# Minibinder variants against a Synechococcus anti-anti-sigma factor

An arginine on a short loop, flanked by valine, threonine and leucine side chains, marked the binding site on this anti-anti-sigma factor family protein from an unclassified Synechococcus. A 76-residue minibinder faced the site with its second and third helices. All structures and effects on binding were computed, not measured, and may be mistaken.

Target sequence: MNVSTRLSPKGSLVALVKLPAGQLERALVQKELSQILAKKPKHLLLDLSQVTQIDSRGVSALVWARRACAAADCHLKLCGLGEKAKTVLKVTRLDSLFKTYPSVEAALKDLSDA

Starting binder: SPDLDVIRRMYAEIFRLLDRLDAAGEDTTDAQVIRVYDLQLKTYEEVKRRGLSPEHPEIKDMARKAGAYFIRLVQR

Computed backbone of the complex, before any changes:
């Protein structure tokens, strides 16, 4: 899991979190995002481009991440979802809970255009 | 049809699990959320396995209602 921060063009703190390849694990997400959210970023871009499968545990991790970001007044953005992961969210109707982007670059561009 | 009856029963179970999530409130566990998610996926797979369509009007309606309920509960 790679973590970095930067400022948006408007001066808001943006956290960039790249998840590792393989299975999305709730415990790892919870530990790392709690540390990052303590820095009070306004935006958290969660890069899922290396995640190939999202099972029910991965969904639990994303739901937790959404709640944690909302409690911290942080806008969670999911980036780089593969087609299988998109389908999983759609069939469970969870896709409407998340702002999604095809890449971290696209999400950063959206922040610049706002 | 017998195949559609199976799907109806699977959605009935999804709604029972959602009622349990609703009743649990702040005591909702990850295991309860995971069970709802797993059964939604299993139901989707079963629709396809039986030669039914996720776009069948009744199946689409049950999926929409279950999803809306699930979203409302996980958003609180």
């Amino acid at each position: 899991m790679n973590v970095s921060t930067r400022l948006s063009p408007k001066g808001s703190l943006v956290a960039l979190v790249k998840l590792p390849a393989g299975q999305l694990e709730r415990a790892l997400v919870q530990k790392e995002l709690s540390q990052i959210l303590a820095k009070k970023p306004k935006h958290l871009l969660l890069d899922l481009s290396q995640v190939t499968q999202i099972d029910s545990r991965g969904v639990s991790a994303l739901v937790w991440a959404r709640r944690a970001c909302a409690a911290a007044d942080c806008h969670l953005k999911l980036c780089g979802l593969g087609e299988k992961a998109k389908t999983v969210l759609k069939v469970t109707r969870l896709d409407s809970l998340f702002k999604t982007y095809p890449s971290v670059e696209a999400a950063l561009k959206d922040l610049s255009d706002a | 049809s017998p195949d559609l009856d199976v799907i109806r029963r699977m959605y009935a179970e999804i709604f029972r699990l959602l009622d349990r999530l609703d009743a649990a409130g702040e005591d909702t566990t990850d295991a309860q959320v995971i069970r709802v998610y797993d059964l939604q996926l299993k139901t989707y797979e079963e629709v396809k396995r039986r030669g039914l369509s996720p776009e069948h009007p009744e199946i689409k309606d049950m999926a929409r209602k279950a999803g809306a309920y699930f979203i409302r509960l996980v958003q609180r």

Each variant was made from, and compared with, the best binder design so far, called the incumbent.

## Helix 2 and the end of helix 3

The first change, Y37D, replaced a helix 2 tyrosine that hydrogen-bonded to the backbone of target I54 and lay against D55, S56, V59, V88 and T92. The variant ranked lower than the start and could not be placed reliably. A carboxylate was probably unwelcome on this partly nonpolar surface, close to target D55.

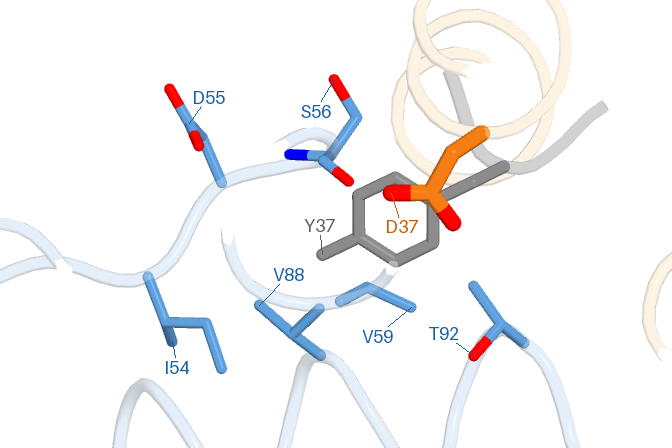
Y37D, with the old side chain in gray, the new one in orange, and target I54, D55, S56, V59, V88 and T92 in blue. Dashes in these pictures mark polar contacts in a single prediction; the text follows the consensus of the predictions, so the two can differ.

Next door, D38S shortened an aspartate that hydrogen-bonded to target S56. It scored level with the incumbent and was not kept. Serine only grazed S56, suggesting that the bond was dispensable.

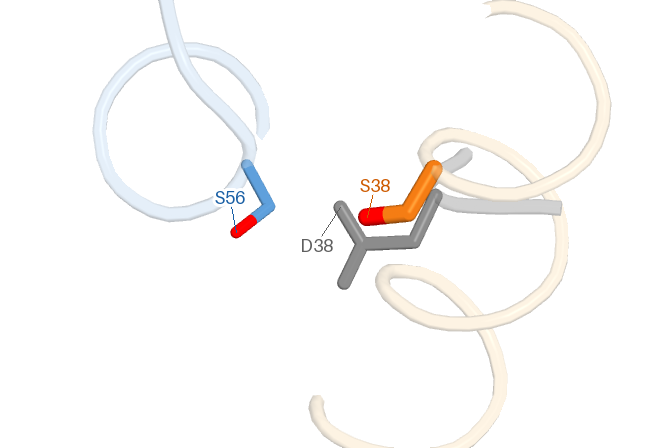
D38S beside target S56.

On helix 3, I71A trimmed a side chain resting on target R93 and L97. The ranking hardly moved, and the incumbent stayed. Alanine made only faint contact, but binder V74 now reached target L94, perhaps compensating.

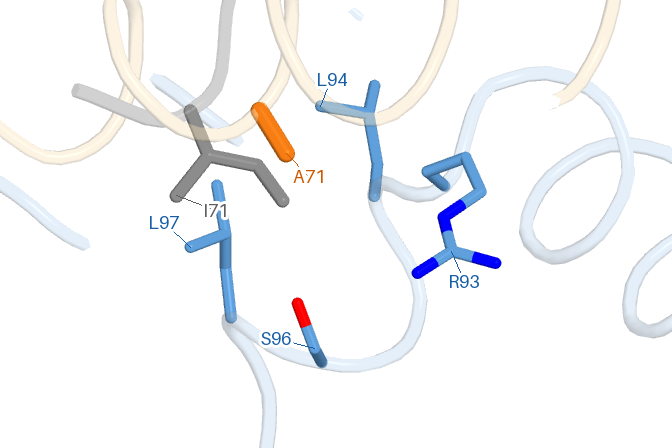
I71A with target R93, L94, S96 and L97.

D30Y put an aromatic ring in place of the helix 2 aspartate paired with target R26. This variant was expected to be a weaker binder. No dependable binding mode emerged, plausibly because tyrosine added bulk and could not form the salt bridge.

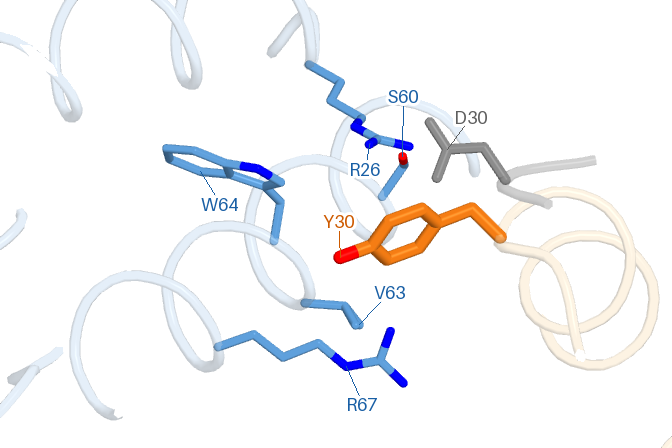
D30Y with target R26, S60, V63, W64 and R67.

I34M and V74L came together. Binder I34 had touched target S56 and S60, while V74 met target V63 and made a backbone hydrogen bond with R67. With no clear gain or loss predicted, neither was retained. Methionine lay against target R57 and S60, and leucine against L97, apparently an even trade of contacts.

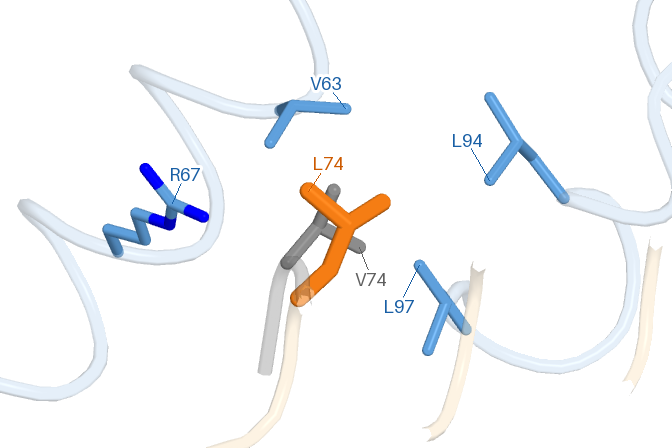
V74L among target V63, R67, L94 and L97.

D38L swapped the hydrogen-bond partner of target S56 for a hydrophobic residue. It scored below the incumbent, and its placement was uncertain. Since serine had been tolerated, leucine's bulk or lack of polarity was a likelier cause than the missing bond.

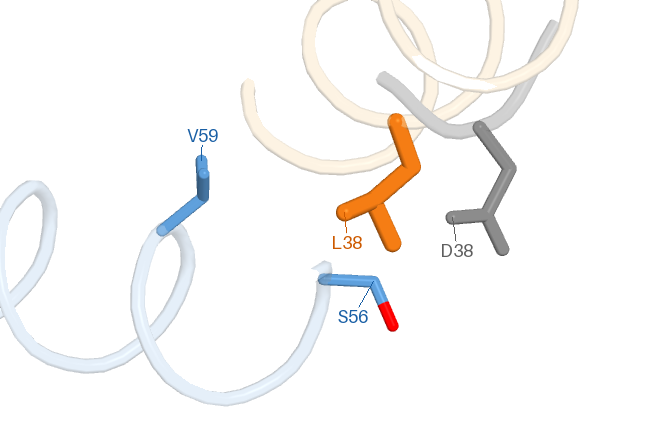
D38L near target S56 and V59.

Near the binder's C terminus, Q75D replaced a glutamine that leaned on target L97. The result was roughly a tie, so glutamine stayed. Aspartate kept that contact and added a salt bridge to target R66, which may have been too exposed to water to count for much.

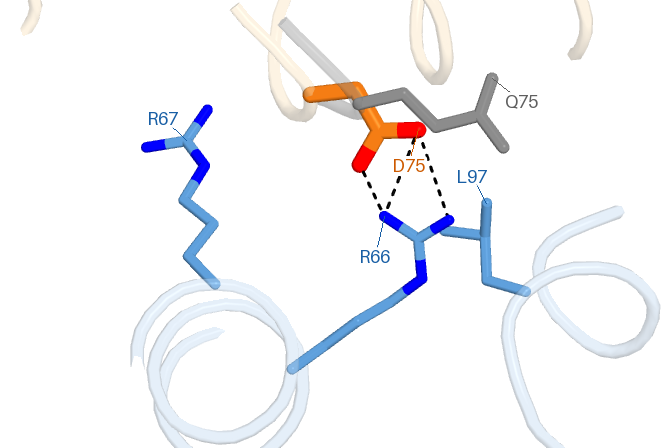
Q75D with target R66, R67 and L97.

Another variant combined D38T, at the hydrogen bond to target S56, with V74Y, at the contact with target V63 and R67. The pair brought a predicted loss and no trustworthy model of the complex. Either the branched threonine or the large tyrosine could have fitted poorly.

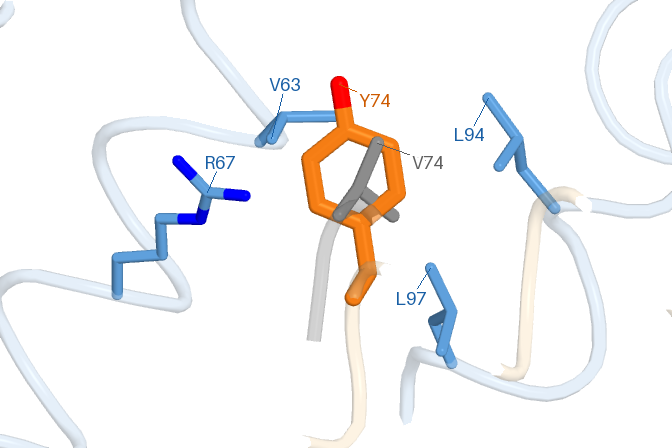
V74Y with target V63, R67, L94 and L97.

## Around the target's R93 loop

A63S added a hydroxyl to a helix 3 residue that just brushed target R93. The variant ranked about the same and was set aside. Serine's contact was equally faint, probably too marginal to matter.

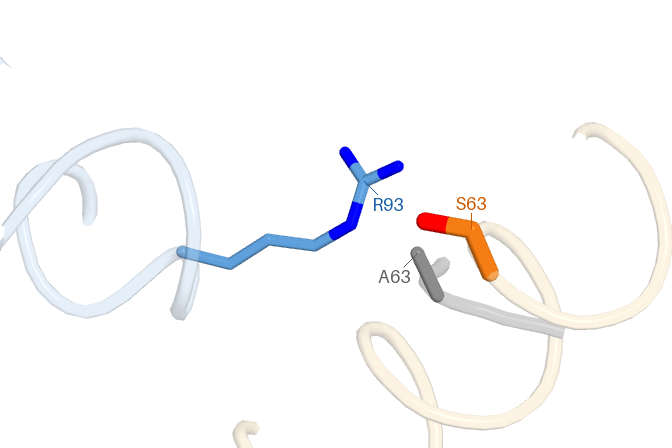
A63S near target R93.

One turn along, G67E gave a long acidic side chain to a glycine in light contact with target T92 and R93. It ranked lower, with no convincing docked arrangement. Despite the nearby positive charge, there may have been no room for glutamate where the helix passed the target loop.

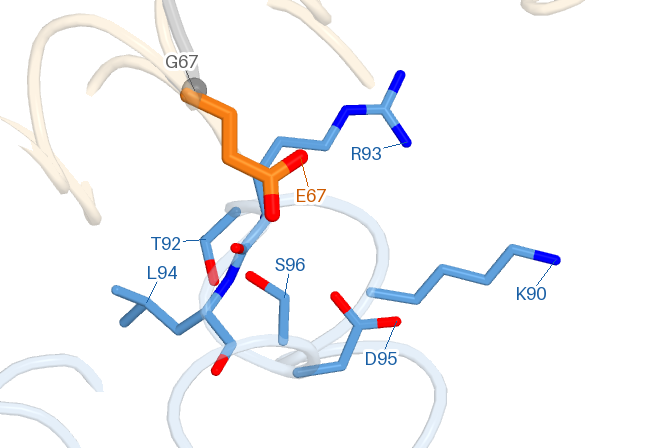
G67E laid onto the earlier design's pose, with target K90, T92, R93, L94, D95 and S96.

T28L, in the loop before helix 2, was paired with A68D on helix 3. Neither original residue had a steady target contact. The variant scored above the start and became the incumbent. D68 formed a salt bridge with target R93, L28 skimmed target R67, and binder L41 gained contact with target V88. The charge pair was a plausible contributor, although neither change was tested alone.

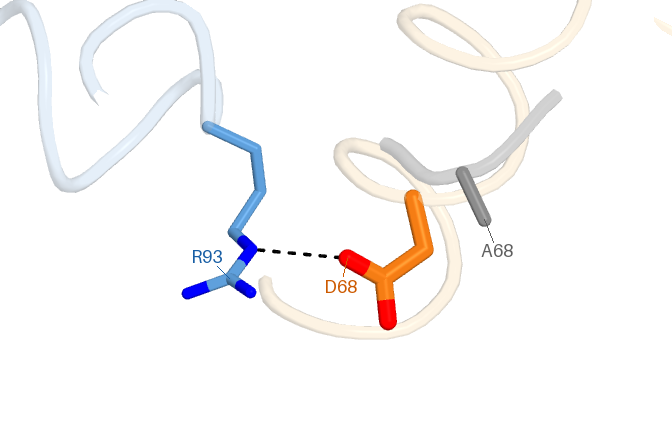
A68D facing target R93.

I71V removed one carbon from the isoleucine, which by now sat against target R93, L94 and L97. This was a predicted gain and was carried forward. Valine kept the same partners, while binder V33 reached target S60 and binder I34 reached target R57. The smaller branched residue may have let helix 2 settle without sacrificing local packing as alanine had.

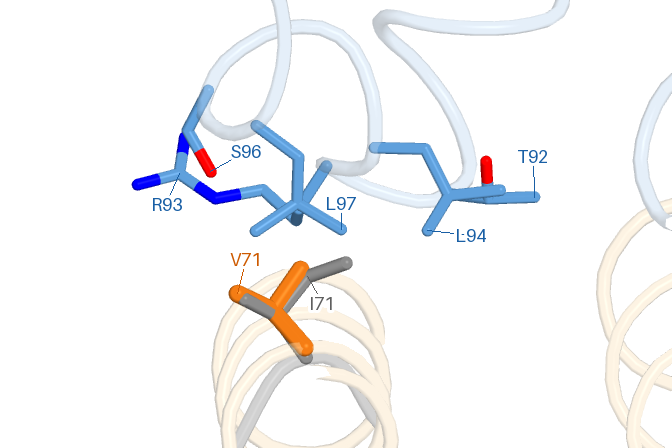
I71V among target T92, R93, L94, S96 and L97.

## The binder loop and the central patch

L28F altered a residue whose backbone now hydrogen-bonded to target R67, and the accompanying I34V shortened one spanning target S56, R57 and S60. Together they scored below the incumbent. F28 rested on R67, but V34 retained only S56. Binder V33 also lost target S60, and binder V74 lost target V63, so thinner packing along that target helix was a likely cause.

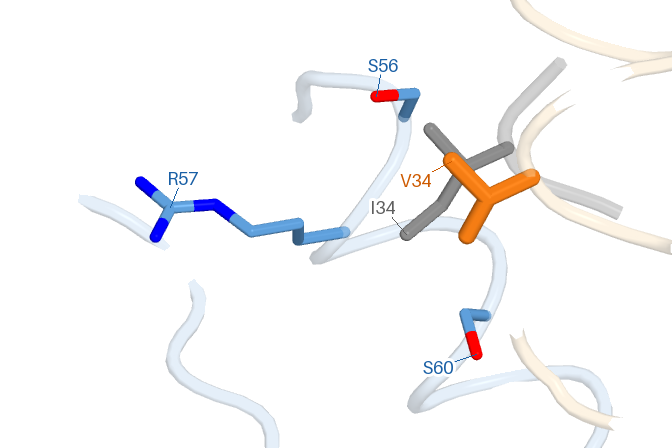
I34V with target S56, R57 and S60.

V33T and F70R brought polar groups to two hydrophobic contacts, V33 on target S60 and V63, and F70 on target L94. The predicted loss was large, and the binder found no well-defined position. Burying a charge, a hydroxyl or both was probably costly.

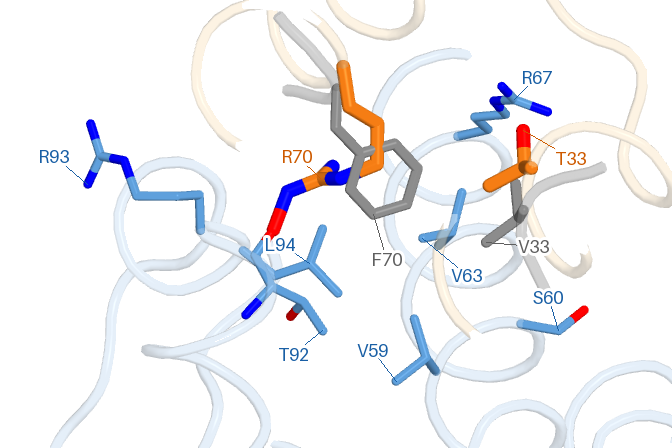
F70R and V33T with target V59, S60, V63, R67, T92, R93 and L94.

D27R reversed the charge of a loop residue lying against target R67. The variant ranked higher and took over as incumbent. The new arginine sat near the like charge of R67, and binder L41 lost its contact with target V91. These contacts did not explain the gain.

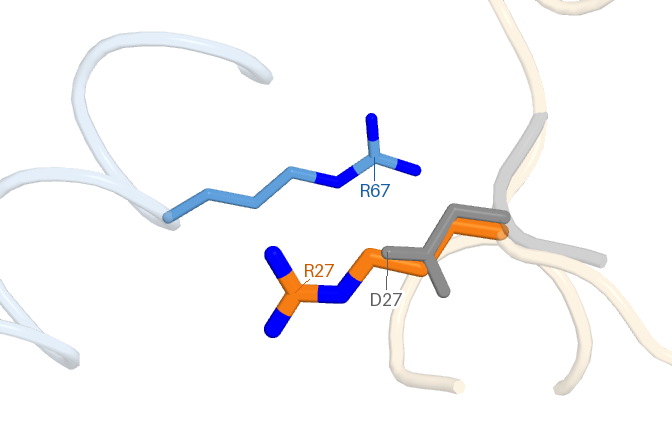
D27R beside target R67.

V71I restored isoleucine where valine touched target R93, L94 and L97. The result was expected to be a weaker binder, so valine remained. The local partners were unchanged, but hydrogen bonds from binder D30 to target S60 and from the V74 backbone to target R67 disappeared, as did binder F70's contact with target T92. Again, the extra carbon seemed to affect how the whole binder sat.

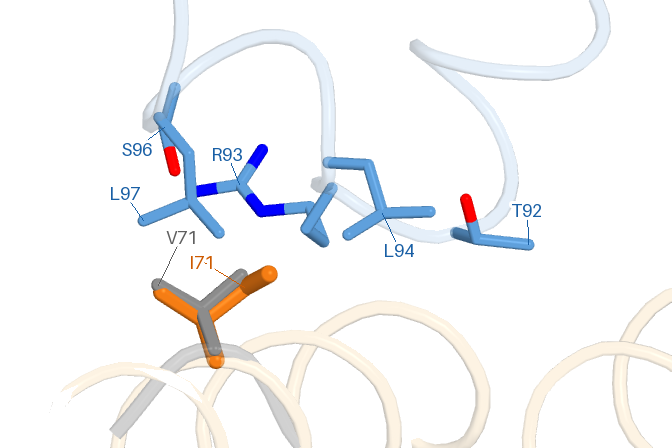
V71I with target T92, R93, L94, S96 and L97.

## Both helices around target T92

F70M replaced the ring lying on target T92 and L94 with a flexible chain. It scored far above the incumbent and was adopted. Methionine itself had no steady target contact. Binder L41 gained target D55 and binder Y44 gained target T87, while binder Y37 left target V88, and the hydrogen bonds from L28 to target R67 and D30 to target S60 were lost. Relief of crowding was one possibility, but the contacts did not account for so large a gain.

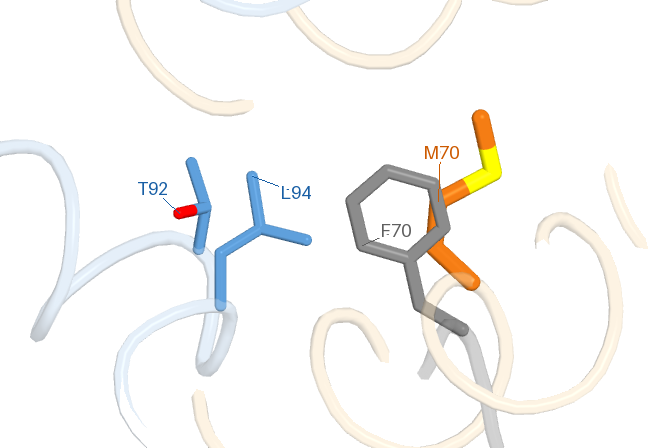
F70M near target T92 and L94.

Q40N shortened a helix 2 glutamine at the fringe of target V91 and T92, while D68S replaced the aspartate paired with target R93. This variant ranked far lower. N40 grazed only T92 and S68 hardly reached R93, although binder L28 regained its backbone bond to target R67. The lost salt bridge was the likeliest cause, but Q40N could have contributed.

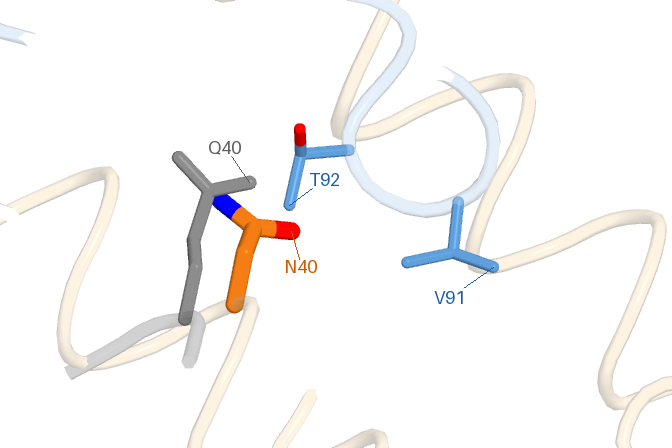
Q40N beside target V91 and T92.

Y37A removed the ring then covering target S56, V59, T92 and L94, while M70F returned phenylalanine to a position with no steady contact. The combination was expected to be a stronger binder and became the incumbent. A37 still touched S56 and V59, and F70 took over T92 and L94. Binder L28, V33 and Q40 gained contacts with target R67, V63 and T92, respectively, while L41 left target D55 and V74 lost its backbone bond to R67. The two rings may have competed for the same patch, making one preferable to both.

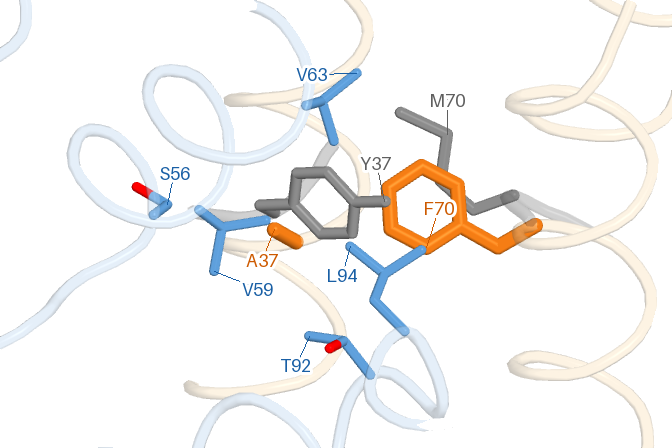
Y37A and M70F with target S56, V59, V63, T92 and L94.

## The whole interface

That last variant was the best overall and ranked far higher than the start. It carried D27R, T28L, Y37A, A68D and I71V.

Final binder: SPDLDVIRRMYAEIFRLLDRLDAAGERLTDAQVIRVADLQLKTYEEVKRRGLSPEHPEIKDMARKAGDYFVRLVQR

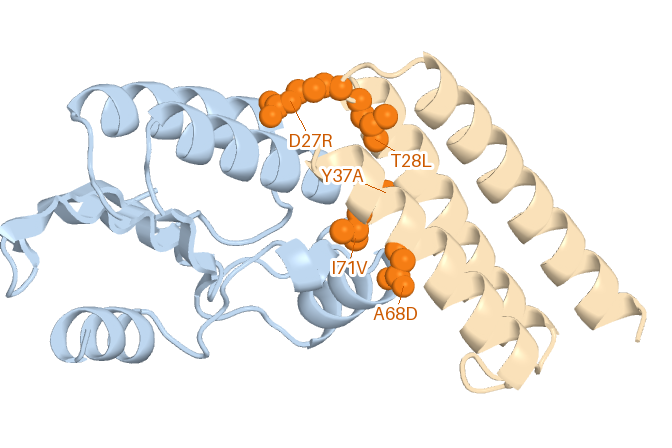
The final complex, with the target in pale blue, the binder in pale orange, and side chains that differ from the start as orange spheres.

The predictions favored a hydrophobic center without excess bulk. On binder helix 2, V33, I34 and A37 covered the target helix from S56 to V63, while L41 and Y44 met target T87, V88 and V91. On helix 3, F70, V71 and V74 gathered around target L94. Valine was preferred at binder position 71, and a single ring at either 37 or 70 fared better than rings at both.

Around that center, the favored designs placed aspartates at binder positions 30 and 68, opposite target R26 and R93. The binder loop carried L28, whose backbone bonded to target R67, and R27, whose advantage went unexplained. An extra salt bridge from position 75 brought no predicted benefit.

The predictions argued against an acid at binder position 37, tyrosine at 30, leucine at 38 and glutamate in place of G67. On the less certain evidence of paired changes, they also discouraged shortening I34, making 33 and 70 polar, and giving up D68.